Nanobody design against a Flavobacteriaceae DUF302 protein

A glutamate on a β-strand, set between a valine and an isoleucine along the same face, marks this site on a DUF302 domain-containing protein from Flavobacteriaceae. Every structure and every judgment of binding here comes from computation, with nothing measured.

Target sequence, possibly one domain of the protein: MKLTVEEKIFNKSFSETFDTIKSRIVNNGFLLLHVIDTKQIVSKHNIEISPLKQLLFFQPKYISQIMLENHLAINDIPLKIVVKYLEDNVTSVSYQNPAKNLLDYNLGNQIGEELMECIDTILKF

Starting nanobody: QVQLVETGGGLVQPGGSLRLSCTASGFTFSNAYMTWYRQAPGKQRELVAVISNGIGVENYTDSVRGRFTISRDNTKNMVYLQMNSLKPEDTAVYYCNVVGYKSWGQGTQVTVSS

Numbering runs sequentially along each chain, without an antibody scheme. That glutamate is the target's Glu7, and it accepts a hydrogen bond from nanobody Tyr33 in CDR1. Nanobody Val50, Val57 and Asn59 in CDR2 gather around the target's Ile9, while framework Tyr37 and the backbone of CDR3 Gly100 hydrogen-bond to its Glu87. Each round makes substitutions in the template, meaning the best nanobody so far, and is judged against it.

What does Val99Ala do in CDR3? It comes out about level in the prediction. Valine rests against the target's Leu86 and Glu87, which the shorter alanine only grazes, while nanobody Tyr60 gains a backbone hydrogen bond to target Asn11. Valine's extra bulk seems dispensable, but the template is unchanged.

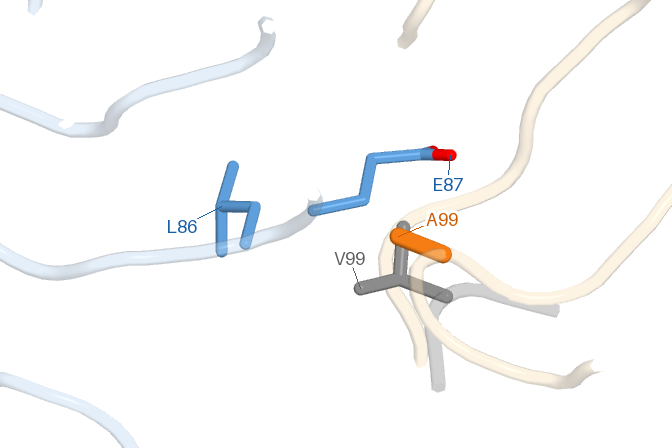
Val99Ala beside target Leu86 and Glu87, with the old side chain gray, the new one orange and target residues blue. Here and below, any dashes link polar atoms that lie close in one sampled model; the text counts only contacts that most of the models share.

What if Val99Ala is joined by Gly54Phe in CDR2? The pair is predicted to stabilize the complex and becomes the template. Since Ala99 alone is neutral, the phenylalanine appears to make the difference, yet like the glycine it has no lasting contact with the target. Nanobody Ser52 now hydrogen-bonds to target Glu7, and nanobody Asn59 and Tyr60 to target Asn11. Replacing a flexible glycine may settle the loop in a useful shape.

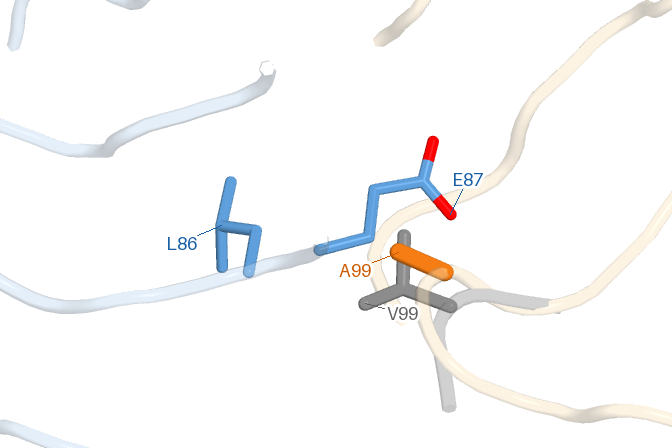
Val99Ala with target Leu86 and Glu87.

How do Ser52Arg and Ile55Asn fare in CDR2? They come out far behind in the prediction. In the template, Ser52 bonds to target Glu7 and Ile55 lies against target Val5 and Glu6, but the variant cannot be placed reliably. Arginine complements glutamate in charge, yet may be too long for a spot that serine fits.

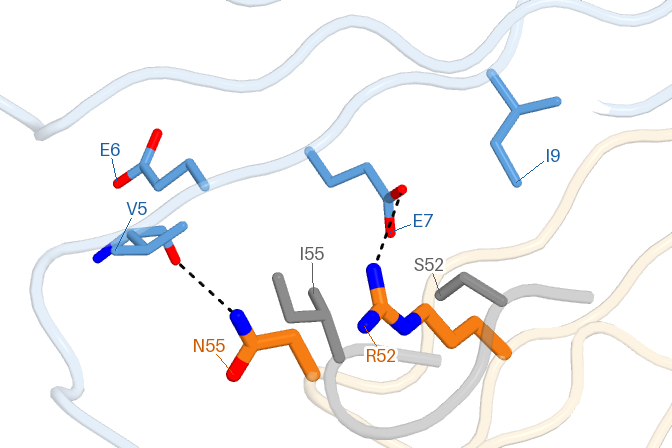
Ile55Asn and Ser52Arg with target Val5, Glu6, Glu7 and Ile9.

What follows from Ile55Leu with Ala99Leu? The combination is predicted to destabilize the complex. Leu55 only brushes the target's Leu3, Val5 and Glu7, whereas Leu99 settles against its Leu86 and Glu87. Nanobody Phe54 reaches target Leu3, but nanobody Val50 loses target Val90, and Asn59 loses its bond to the target's Ile9 backbone. Added bulk in one place may be shifting the fit elsewhere.

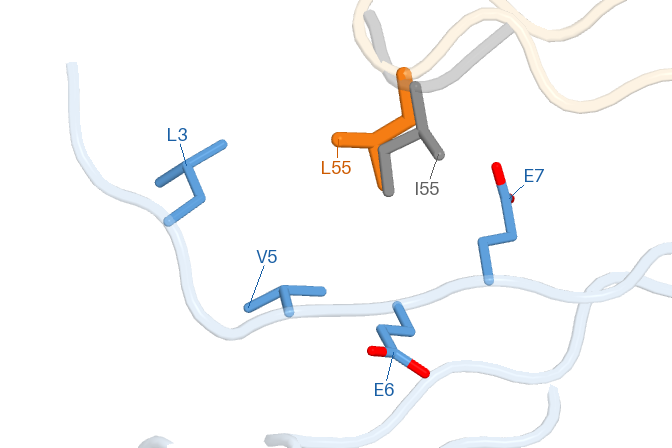
Ile55Leu with target Leu3, Val5, Glu6 and Glu7.

How does Ser52Arg do alongside Ile55Lys? This variant falls far behind in the prediction, with no dependable binding arrangement. It gives up both the serine that bonds to target Glu7 and the isoleucine against target Val5 and Glu6. Arg52 recurs as a suspect, although it is never tested alone.

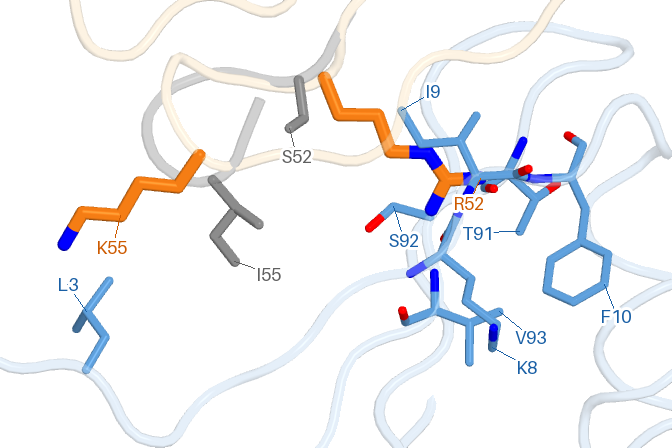
Ile55Lys and Ser52Arg, overlaid on the template's pose, near target Leu3, Lys8, Ile9, Phe10 and Ser92.

What is the effect of Thr35Ala in CDR1 with Ser52Pro? Together they are predicted to destabilize the complex severely, and the nanobody's placement becomes uncertain. Thr35 has only a glancing contact with target Glu87, while Ser52 bonds to target Glu7. Proline cannot donate that hydrogen bond and restricts the backbone, making it the likelier cause.

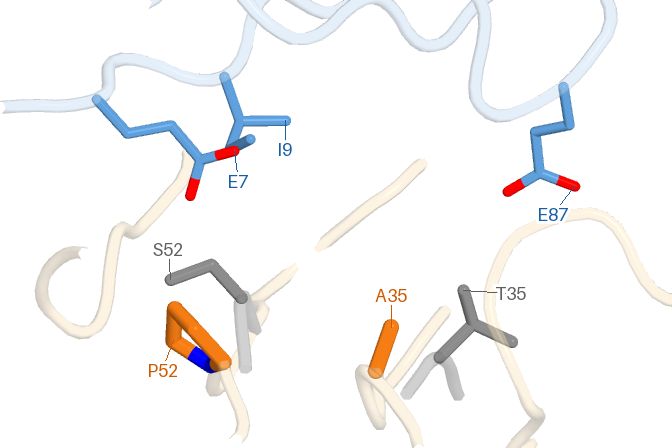
Ser52Pro and Thr35Ala with target Glu7, Ile9 and Glu87.

Where do Tyr33Trp and Gly100Ser leave the design? They leave it far behind in the prediction, without a trustworthy pose. Tyr33 combines a hydroxyl for target Glu7 with a ring against target Ile9 and Leu86; tryptophan is larger and lacks that hydroxyl. Serine adds a side chain where the Gly100 backbone bonds to target Glu87. Either change could spoil the fit.

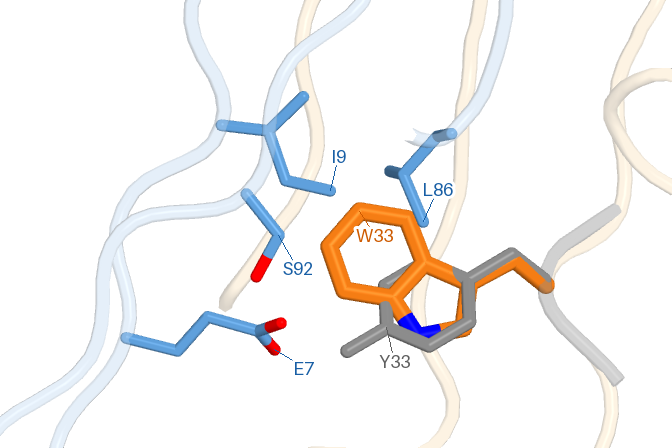
Tyr33Trp, overlaid on the template's pose, with target Glu7, Ile9, Leu86 and Ser92.

What happens with Ile55Arg and Glu58Thr in CDR2? The pair comes out ahead in the prediction and is carried forward. Where isoleucine leans on target Val5 and Glu6, arginine hydrogen-bonds to the backbone of target Leu3 and Val5, despite the nearby positive charge of target Lys100. Its long, donor-rich side chain suits exposed backbone carbonyls. Nanobody Phe54 also gains contact with Leu3 and Val5 of the target. Neither residue at position 58 keeps a target contact, so threonine's share is unknown.

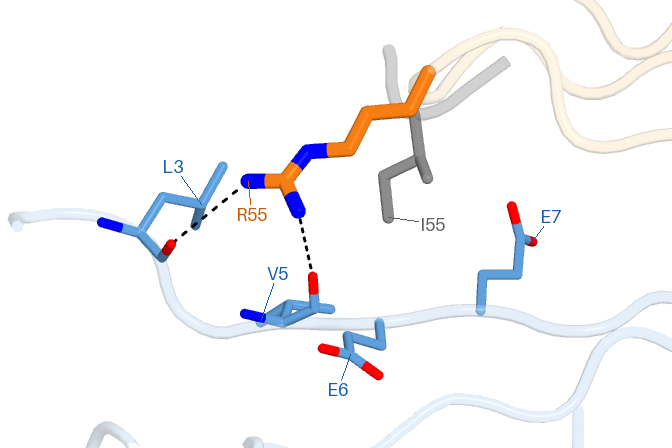
Ile55Arg with target Leu3, Val5, Glu6 and Glu7.

How does the template respond to Tyr33Arg with Arg55Asn? A large destabilization is predicted, and no reliable complex emerges. Arginine at 33 could in principle pair with target Glu7, but lacks the aromatic ring that covers target Ile9 and Leu86. Asparagine at 55 is probably too short to reach the target backbone as arginine does.

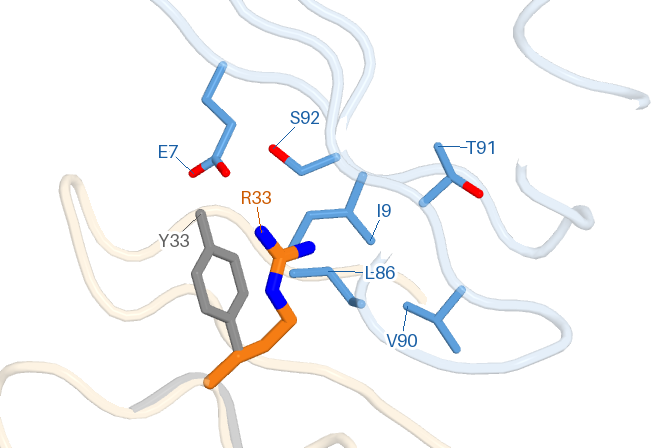
Tyr33Arg, overlaid on the template's pose, with target Glu7, Ile9, Leu86, Val90 and Ser92.

What does Arg55Val do by itself? It comes out behind in the prediction. The bonds to the backbone of target Leu3 and Val5 disappear, and valine makes no persistent contact in their place. This isolates position 55: arginine's reach and hydrogen bonding appear to outweigh any repulsion from target Lys100.

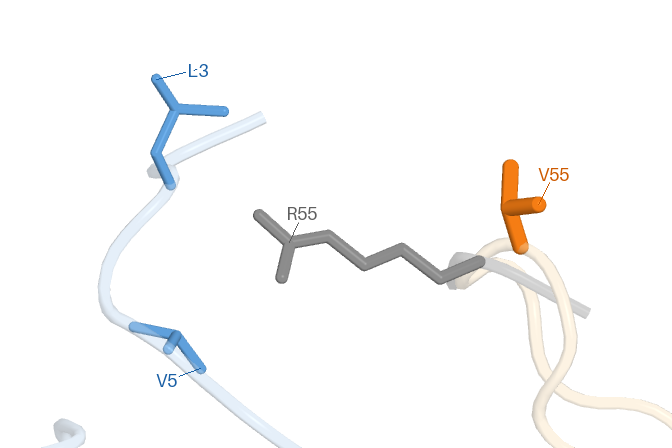
Arg55Val with target Leu3 and Val5.

What comes of Ser52Val with Gly100Glu? They are predicted to destabilize the complex greatly, leaving its geometry unresolved. Valine has no hydroxyl to offer target Glu7. Glutamate brings a negative charge to the position whose backbone bonds to target Glu87, itself negative. Both are plausible causes, and this round cannot separate them.

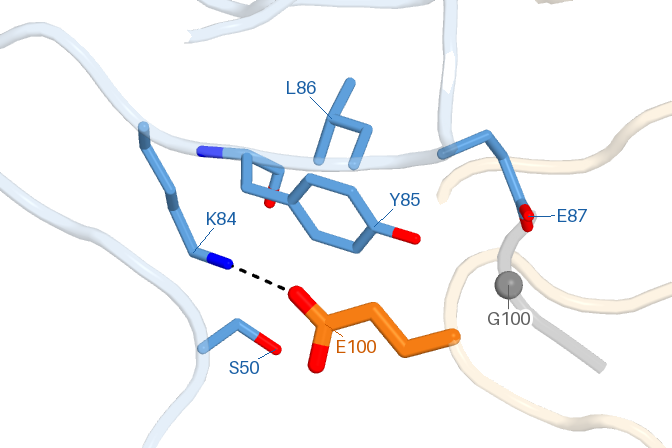
Gly100Glu with target Ser50, Lys84, Tyr85, Leu86 and Glu87.

How does Asn53Pro fare in CDR2? It is predicted to stabilize the complex and joins the template. Neither asparagine nor proline holds a contact with the target. Nanobody Tyr33 gains target Ser92, while Phe54 leaves target Leu3 and Val5 and now lies against target Met1. These shifts do not clearly explain the gain; proline may stiffen the loop in a favorable shape.

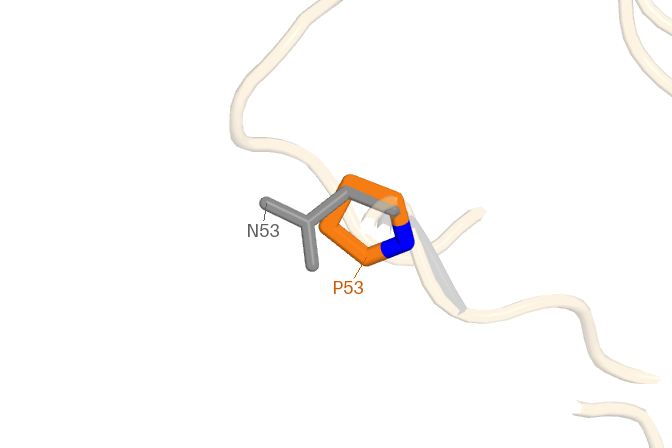
Asn53Pro, with no target residue near enough to be drawn.

And what of Phe54Ile, next door? The prediction puts it behind the template. Isoleucine still rests on target Met1, but nanobody Ser52 loses its bond to target Glu7, and Arg55 its bond to the target's Val5 backbone. Hydrophobic contact alone seems insufficient: the aromatic ring may help position its neighbors.

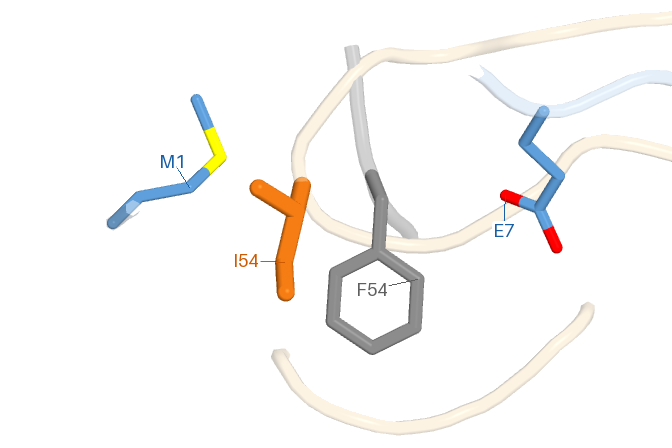
Phe54Ile with target Met1 and Glu7.

What results from Val50Leu with Ala99Leu? The variant comes out far behind in the prediction. Val50 sits snugly against target Ile9 and Val90, which the longer leucine only skims. Leu99 adds contact with target Glu87, but nanobody Tyr33 loses target Ile9 and Ser92, and Tyr37 no longer rests against target Glu87. The larger side chains may prop the surfaces apart.

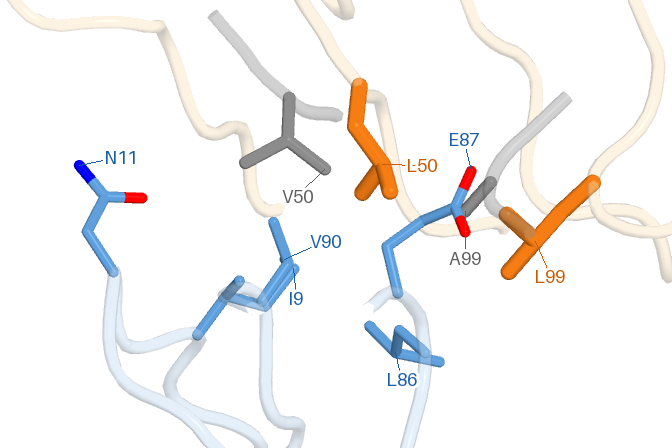
Val50Leu and Ala99Leu with target Ile9, Asn11, Leu86, Glu87 and Val90.

How do Ala99Gly and Gly100His work out in CDR3? They are predicted to destabilize the complex. Gly99 loosens alanine's contact with target Leu86. His100 lies against target Tyr85 and forms a backbone bond with target Leu86, replacing glycine's bond to target Glu87. Nanobody Thr35 gains a bond to that glutamate, and Leu47 reaches target Asn11. The contacts do not readily explain the decline, a reminder that new ones need not mean a better fit.

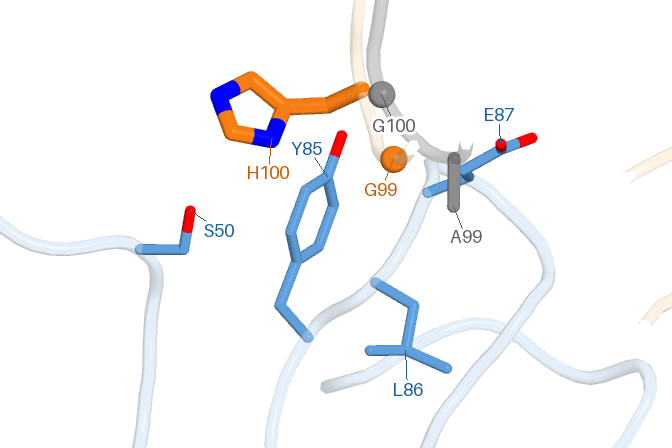
Gly100His and Ala99Gly with target Ser50, Tyr85, Leu86 and Glu87.

What do Ser52Asn and Phe54Asp bring? They put the design far behind in the prediction, even though Asn52 keeps a hydrogen bond to target Glu7. Asp54 scarcely meets target Met1, and nanobody Arg55 loses its bond to the target's Leu3 backbone. Trading the ring for a small acid may unsettle the loop, though asparagine could contribute too.

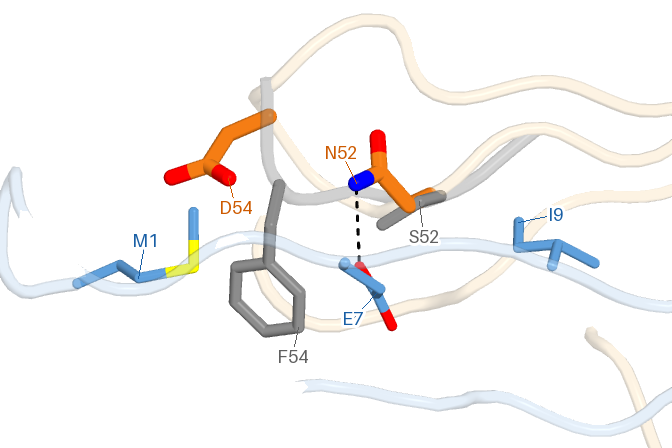
Ser52Asn and Phe54Asp with target Met1, Glu7 and Ile9.

What is the outcome of Tyr33Asn with Val50Ile? Strong destabilization of the complex is predicted. Ile50 preserves valine's contacts with target Ile9 and Val90. Asn33, however, keeps only target Leu86, giving up tyrosine's bond to Glu7 and its contact with Ile9 and Ser92. Nanobody Asn59 also slips off target Asn11. The missing tyrosine is the likelier explanation.

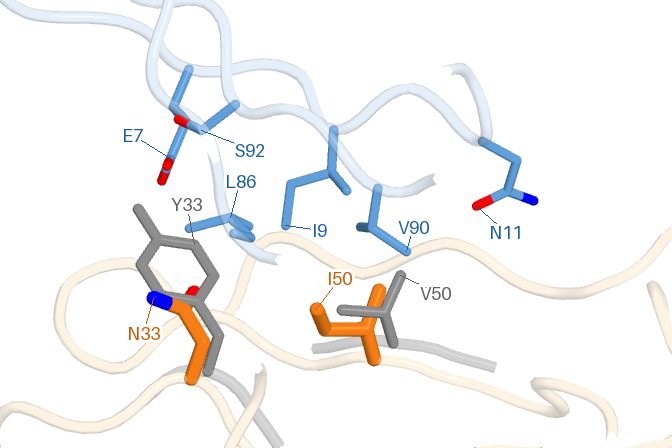
Tyr33Asn and Val50Ile with target Glu7, Ile9, Asn11, Leu86, Val90 and Ser92.

What if Phe54Gly and Ala99Val restore the starting residues? The result trails far behind in the prediction. Val99 regains target Glu87, but Gly54 hardly reaches target Met1, and nanobody Ser52 loses its bond to target Glu7. Nanobody Tyr33 and Asn59 also lose contact with target Ser92 and Asn11, respectively. Because valine and alanine at 99 were level earlier, losing the phenylalanine probably matters more.

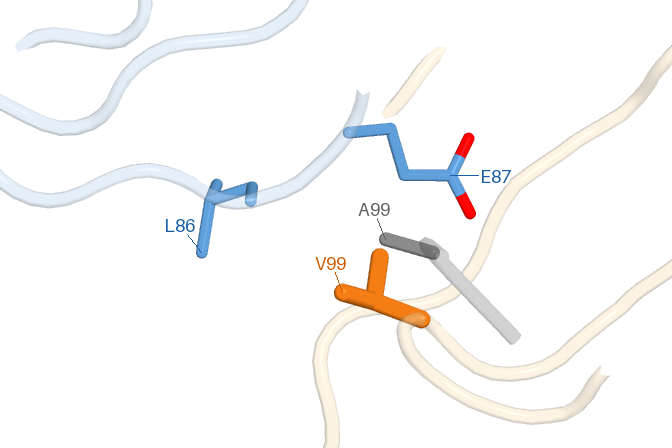
Ala99Val with target Leu86 and Glu87.

The best design carries Asn53Pro, Gly54Phe, Ile55Arg, Glu58Thr and Val99Ala. It comes out far ahead of the starting nanobody in the prediction, with a confidently modelled interface.

Its sequence: QVQLVETGGGLVQPGGSLRLSCTASGFTFSNAYMTWYRQAPGKQRELVAVISPFRGVTNYTDSVRGRFTISRDNTKNMVYLQMNSLKPEDTAVYYCNVAGYKSWGQGTQVTVSS

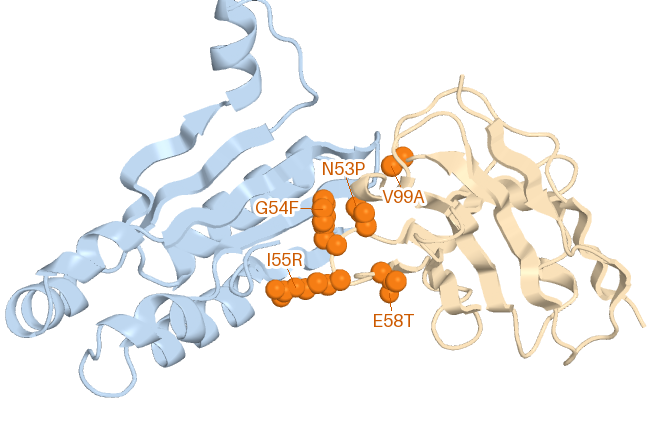
The final complex, with the target pale blue, the nanobody pale orange and side chains that differ from the start as orange spheres.

For this target, the predictions favor a binder that meets Glu7 with hydroxyl groups and covers the hydrophobic Ile9, Leu86 and Val90 beside it. In the nanobody, that means aromatic Tyr33, small Ser52 and compact Val50 and Val57. Nanobody Asn59 and Tyr60 add hydrogen bonds at the target's Ile9 backbone and Asn11, while Tyr37 and the Gly100 backbone hold its Glu87. Toward the target's N-terminus, the predictions favor a long hydrogen-bond donor, Arg55, for the exposed backbone, with Pro53 and aromatic Phe54 apparently shaping the loop.

They disfavor isoleucine at nanobody position 54 and valine at 55. Variants that replace Tyr33, Ser52 or Gly100, enlarge Val50, or put leucine at 99 also fall behind, although each carries a second substitution that may share the blame.